Student: How does an antibody grip a surface of helices and loops where acidic side chains and lysines lie among small nonpolar patches?

Tutor: It has to match the charges while finding places to pack and form hydrogen bonds. Our target is a PTS EIIB type-2 domain-containing protein from Aeromicrobium. All structures and binding effects here are model predictions, so experiments might disagree.

Student: The target sequence is: MNEKLLVVCGTGMGSSMILKMMVDQVVGAQKLPFDVSSDLASGARSSGADVIVAGLDLAPTLTNVPATVIGIKNILDKAEIASALEEYLASKSDGED

The starting antibody Fv is: VH: QVQLQQSGAELVKPGASVKLSCKASGYTFTDDPIYWVKQRPGQGLEWIGEIYPDKGDTNFNEKFKSKATLTVDKSSSTAYMQLSSLTSEDSAVYYCTRGYPMKYWGQGTLVTVSA VL: DIQMTQSPASLSVSVGETVTITCRASENIITSLAWYQQKQGKSPQLLVYAASKLKDGVPSRFSGSGSGTQYSLKINSLQSEDFGSYYCQHSAELPYTFGGGTKLEIK

Tutor: Numbering is sequential along each chain. H: and L: mark the heavy and light chains, and target residues have no prefix. Each mutant is compared with the baseline, the best design so far.

Student: What happens with L:aspartate 56 to glutamate plus L:tyrosine 96 to leucine?

Tutor: That mutant ranks far worse. In the baseline, L:Asp56 sits near the like-charged Asp94, and L:Tyr96 hydrogen-bonds to the Gln30 backbone. Glutamate keeps the unfavorable charge and leucine cannot make that bond, but no reliable pose emerges, and neither mutation can be blamed alone.

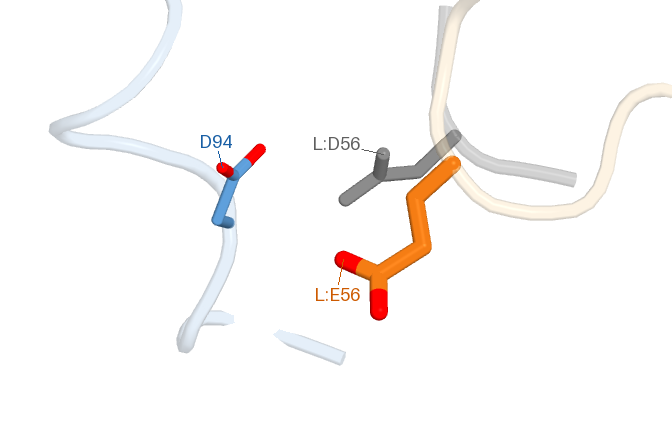
L:aspartate 56 to glutamate beside Asp94, with the old side chain gray, the new one orange and target residues blue. The close-ups each come from a single predicted structure, whose polar contacts are dashed; the description keeps to bonds found in a majority of the models.

Student: And L:leucine 94 to isoleucine, in CDR-L3?

Tutor: It is predicted to bind far worse. L:Leu94 rests against Lys31, while the mutant has no dependable placement. Branching nearer the backbone may spoil the fit.

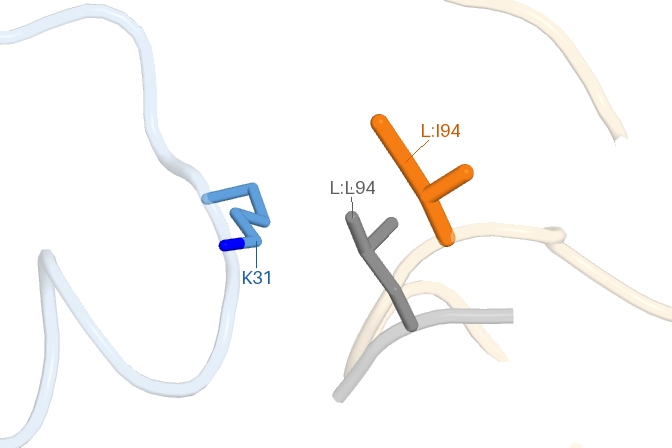
L:leucine 94 to isoleucine, with Lys31.

Student: What about L:leucine 94 to phenylalanine?

Tutor: This too ranks far worse, with the complex left uncertain. Both replacements are hydrophobic, which suggests that leucine's particular shape matters beside Lys31.

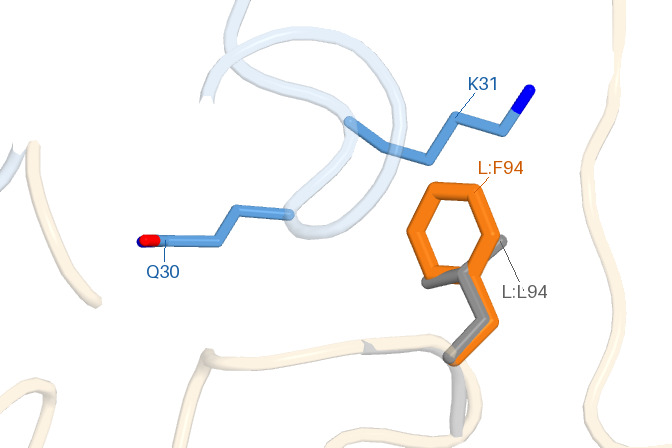
L:leucine 94 to phenylalanine, laid onto the baseline pose near Gln30 and Lys31.

Student: Suppose we combine L:threonine 31 to alanine with L:aspartate 56 to serine?

Tutor: The pair is predicted to bind far better and becomes the baseline. L:Thr31 only grazed Ala79 and Glu86, and alanine just brushes Glu86. Serine removes the negative charge near Asp94 and lightly touches Asp97. Elsewhere, H:Lys103 gains a hydrogen bond to Ser93, and L:Ile30 packs against Ala82. Relief of repulsion is a plausible cause, though the mutations share the credit.

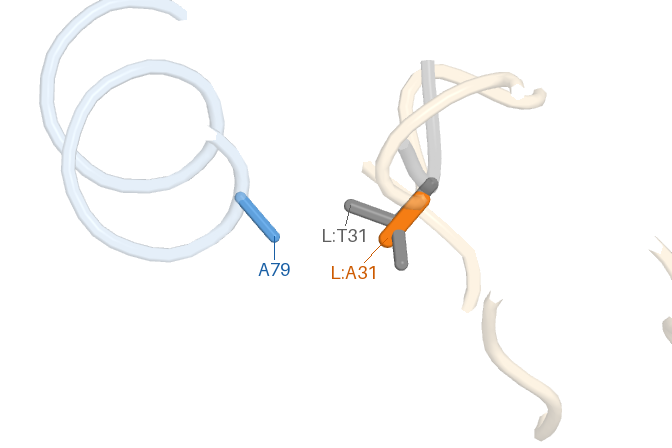
L:threonine 31 to alanine, with Ala79.

Student: How does H:tyrosine 52 to glutamine fare?

Tutor: It ranks better and is carried forward. The CDR-H2 tyrosine packed on the target's Pro33, whereas glutamine only skims Met1, Asn2 and Pro33. Neighboring H:Asp54 gains a hydrogen bond to the Met1 backbone, so perhaps the slimmer side chain lets the loop settle.

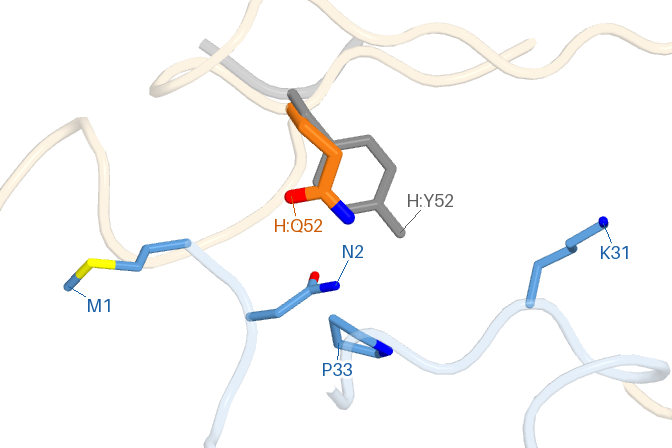
H:tyrosine 52 to glutamine, with Met1, Asn2, Lys31 and Pro33.

Student: Take H:tyrosine 27 to glutamate together with H:aspartate 32 to glutamate.

Tutor: They are predicted to impair binding. Position 27 loses its faint contact with Glu96, and H:Glu32 fails to keep aspartate's salt bridge with Lys92. The bridge from H:Arg98 to Glu96 also goes. Extra acid near Glu96 or the longer reach at position 32 could be responsible.

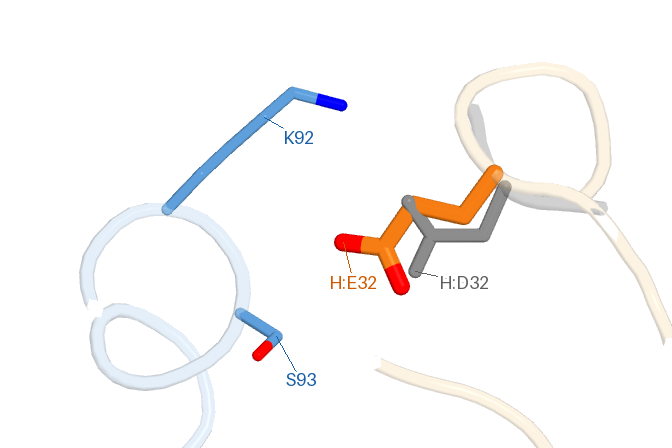
H:aspartate 32 to glutamate, with Lys92 and Ser93.

Student: What of H:aspartate 31 to glutamine, also in CDR-H1?

Tutor: It ranks about the same, so the baseline stays. Either residue hydrogen-bonds to Met1 backbone to backbone, which probably makes the side chain unimportant.

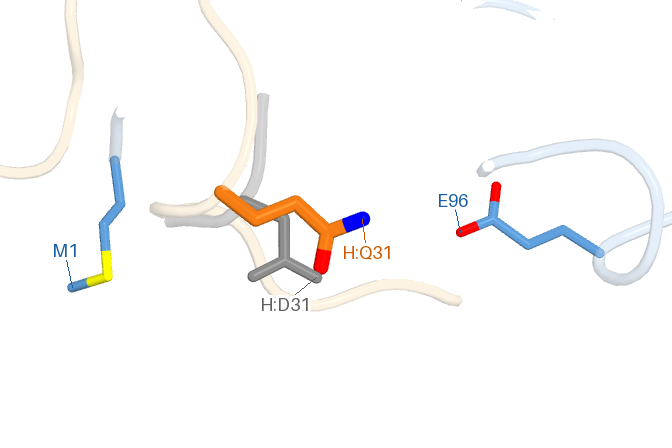
H:aspartate 31 to glutamine, with Met1 and Glu96.

Student: And H:lysine 103 to alanine, in CDR-H3?

Tutor: That mutant is predicted to bind more weakly. Lysine packs against Ser93, hydrogen-bonds to it, and forms salt bridges with Asp94 and Asp97. Alanine makes no lasting contact, so this acidic stretch seems to favor a long, positive partner.

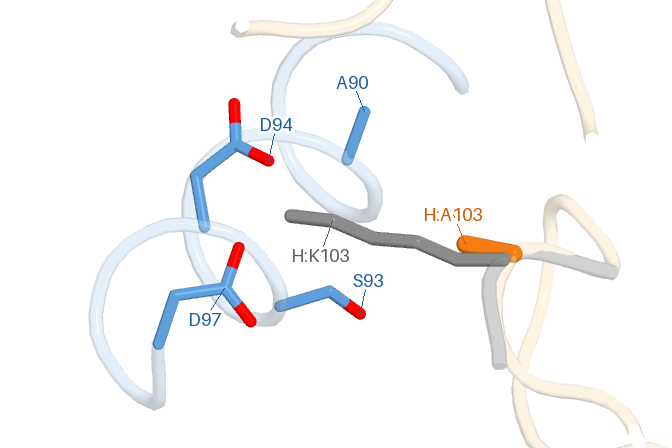
H:lysine 103 to alanine, with Ala90, Ser93, Asp94 and Asp97.

Student: How about L:leucine 94 to tyrosine with L:tyrosine 96 to leucine?

Tutor: The combination ranks far worse and yields no trustworthy pose. It replaces both the residue packing on Lys31 and the donor to the Gln30 backbone. Given the earlier mutants at position 94, that mutation might suffice, but this pair cannot tell us.

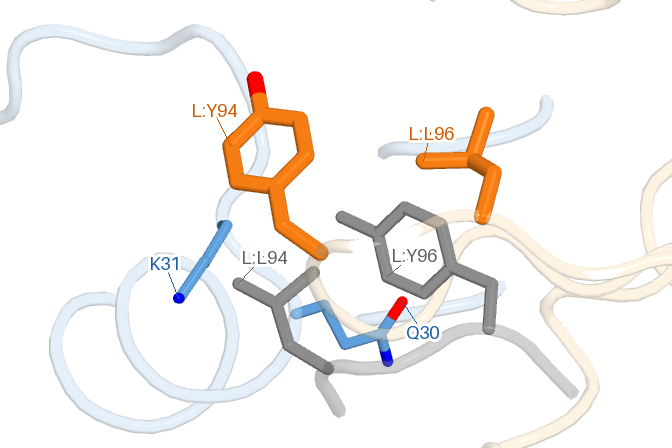
L:leucine 94 to tyrosine and L:tyrosine 96 to leucine, with Gln30 and Lys31.

Student: What does H:tyrosine 100 to isoleucine do?

Tutor: Predicted binding is essentially unchanged, and we keep tyrosine. Its ring spans Leu32, Glu86, Leu89 and Ala90, while isoleucine packs only on Leu32 and Glu86. H:Pro101 picks up Glu86 and Ala90, which may compensate.

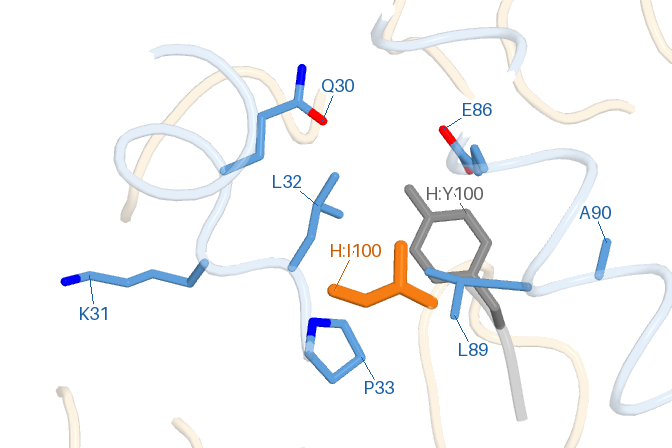
H:tyrosine 100 to isoleucine, with Gln30, Lys31, Leu32, Pro33, Glu86, Leu89 and Ala90.

Student: And L:tyrosine 49 to glutamine, in the framework?

Tutor: It is predicted to bind worse. The ring lies against Glu87 and Ala90, which glutamine scarcely reaches, and the backbone hydrogen bond from L:Ser91 to Gln30 disappears. A broad side chain probably covers this helix face better.

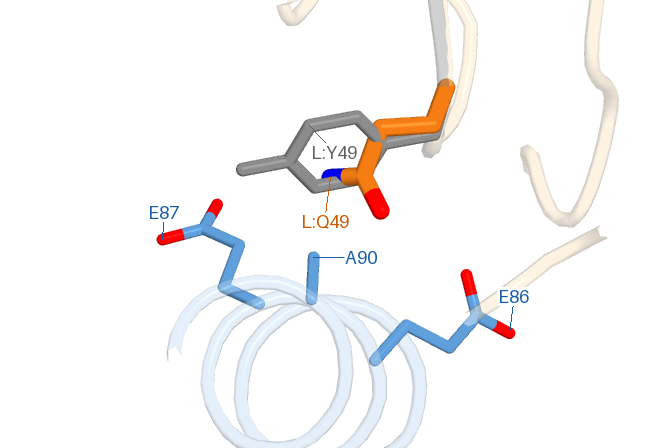
L:tyrosine 49 to glutamine, with Glu86, Glu87 and Ala90.

Student: Consider L:serine 32 to aspartate plus L:lysine 53 to methionine.

Tutor: This mutant ranks far worse, and its binding mode is unresolved. L:Ser32 hydrogen-bonded to Gln30 and Glu86, and L:Lys53 packed on Glu87. Adding an acid and removing a positive charge beside those glutamates could both be costly.

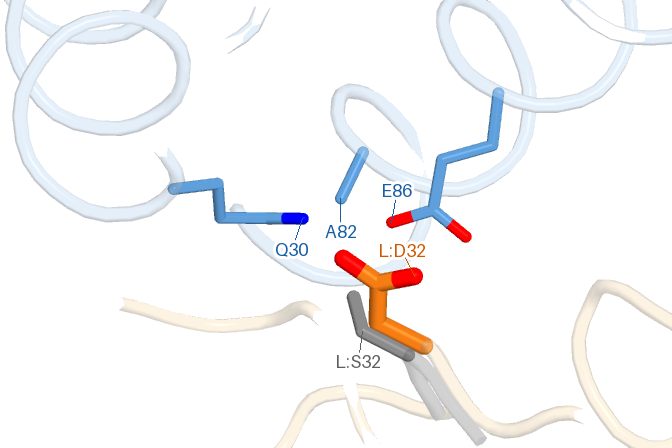
L:serine 32 to aspartate, laid onto the baseline pose near Gln30, Ala82 and Glu86.

Student: What if we make only L:serine 32 to alanine?

Tutor: It ranks about level and is not adopted. The hydrogen bonds to Gln30 and Glu86 give way to glancing contacts, while L:Ala50 gains packing on Ser83 and Glu86. Serine's bonds look dispensable, so losing them is unlikely to explain the previous result alone.

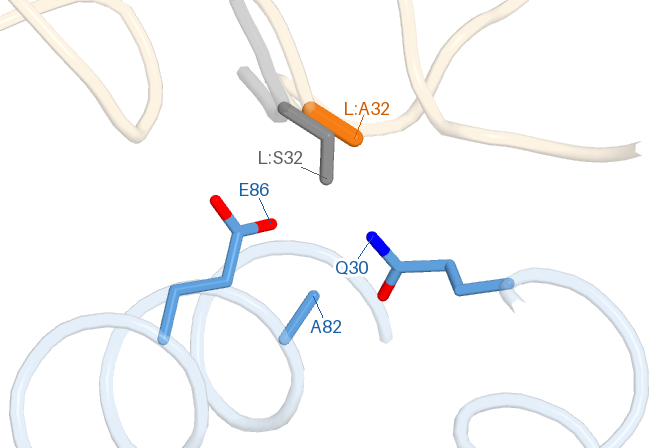
L:serine 32 to alanine, with Gln30, Ala82 and Glu86.

Student: And H:tyrosine 100 to valine?

Tutor: Predicted binding again hardly changes, so tyrosine remains. Valine packs on the target's Pro33 and Leu89, giving up Leu32, Glu86 and Ala90, and H:Pro101 takes over Ala90. This patch appears to accept several hydrophobic shapes.

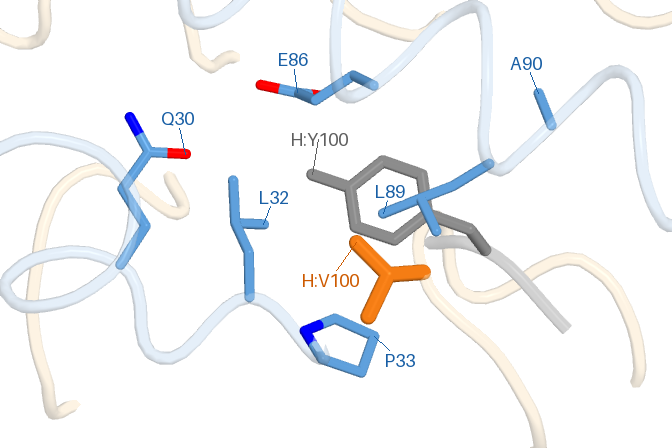
H:tyrosine 100 to valine, with Gln30, Leu32, Pro33, Glu86, Leu89 and Ala90.

Student: What comes of L:tyrosine 96 to arginine?

Tutor: It is predicted to improve binding and becomes the baseline. Arginine keeps the hydrogen bond to the Gln30 backbone, and its charged donor group may suit a carbonyl well. H:Pro101, H:Tyr104 and L:Ala50 gain packing while H:Tyr100 loses some, so the contacts give no single explanation.

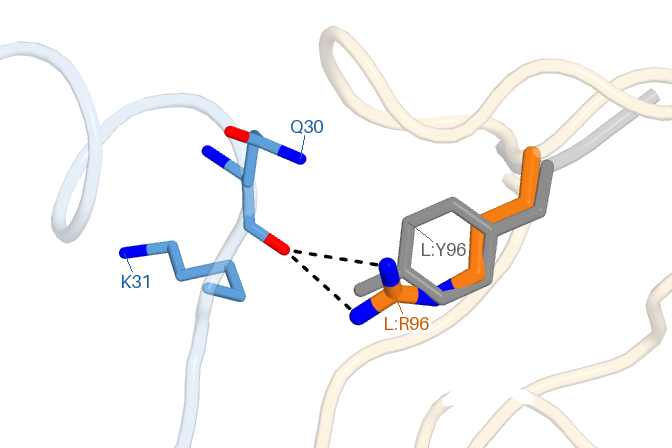
L:tyrosine 96 to arginine, with Gln30 and Lys31.

Student: How does L:tyrosine 49 to histidine compare?

Tutor: It ranks worse. Histidine still packs on Glu87 and Ala90 but no longer on Glu86, and both L:Ser32 and L:Ser91 lose their hydrogen bonds to Gln30. As with glutamine, a smaller side chain seems to unsettle the surrounding light-chain contacts.

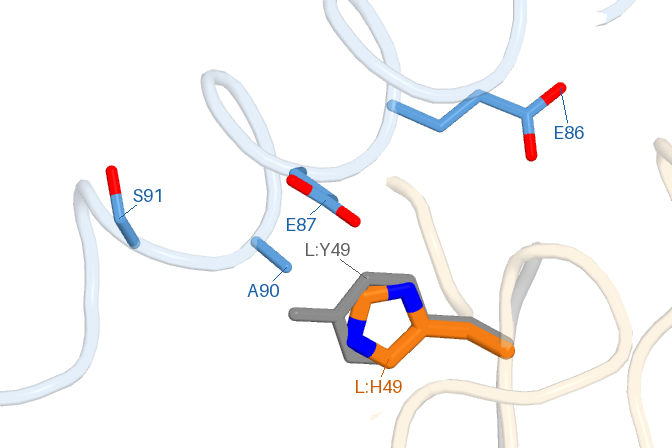
L:tyrosine 49 to histidine, with the target's Glu86, Glu87, Ala90 and Ser91.

Student: And L:alanine 50 to threonine, in CDR-L2?

Tutor: It ranks about the same, and alanine stays. Threonine extends the packing from Ser83 to Glu86 and Glu87 and hydrogen-bonds to Glu87. However, L:Lys53 loses its packing and salt bridge there, so the changes may cancel.

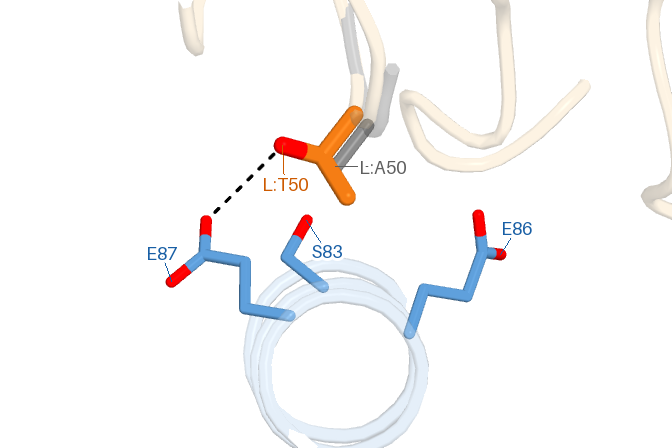
L:alanine 50 to threonine, with Ser83, Glu86 and Glu87.

Student: Which design is best overall?

Tutor: The one combining L:threonine 31 to alanine, L:aspartate 56 to serine, H:tyrosine 52 to glutamine and L:tyrosine 96 to arginine. It ranks far better than the start, with a confidently predicted interface.

Its sequence is: VH: QVQLQQSGAELVKPGASVKLSCKASGYTFTDDPIYWVKQRPGQGLEWIGEIQPDKGDTNFNEKFKSKATLTVDKSSSTAYMQLSSLTSEDSAVYYCTRGYPMKYWGQGTLVTVSA VL: DIQMTQSPASLSVSVGETVTITCRASENIIASLAWYQQKQGKSPQLLVYAASKLKSGVPSRFSGSGSGTQYSLKINSLQSEDFGSYYCQHSAELPRTFGGGTKLEIK

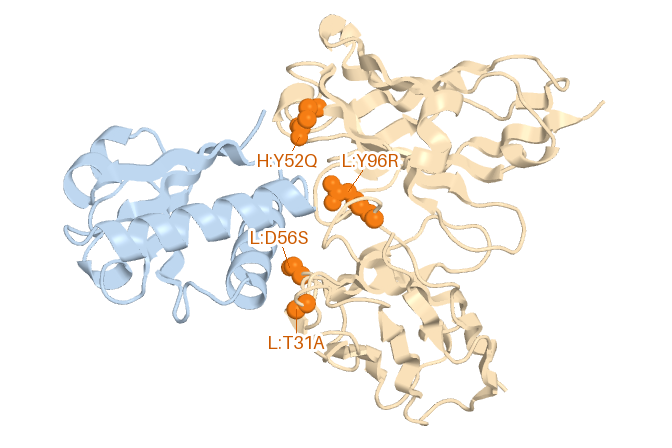
The final complex, with the target pale blue, the binder pale orange and the side chains that differ from the start as orange spheres.

Student: So what does this target want from a binder?

Tutor: The predictions favor positive partners for its acids: H:Lys103 at Asp94 above all, with H:Arg98 at Glu96 and L:Lys53 at Glu87 also in the final interface. H:Asp32 meets Lys92 in return. They favor the broad ring of L:Tyr49 over Glu86, Glu87 and Ala90, leucine at L:94 against Lys31, and a donor at L:96 for the Gln30 backbone, with arginine ahead of tyrosine. Glutamine is preferred to tyrosine at H:52, while H:100 accepts several hydrophobic side chains and L:32 either serine or alanine.

Avoid reshaping L:Leu94 or shrinking L:Tyr49 or H:Lys103. Acids facing Glu86, Asp94 or Glu96 also look unfavorable, although that inference rests on paired mutations.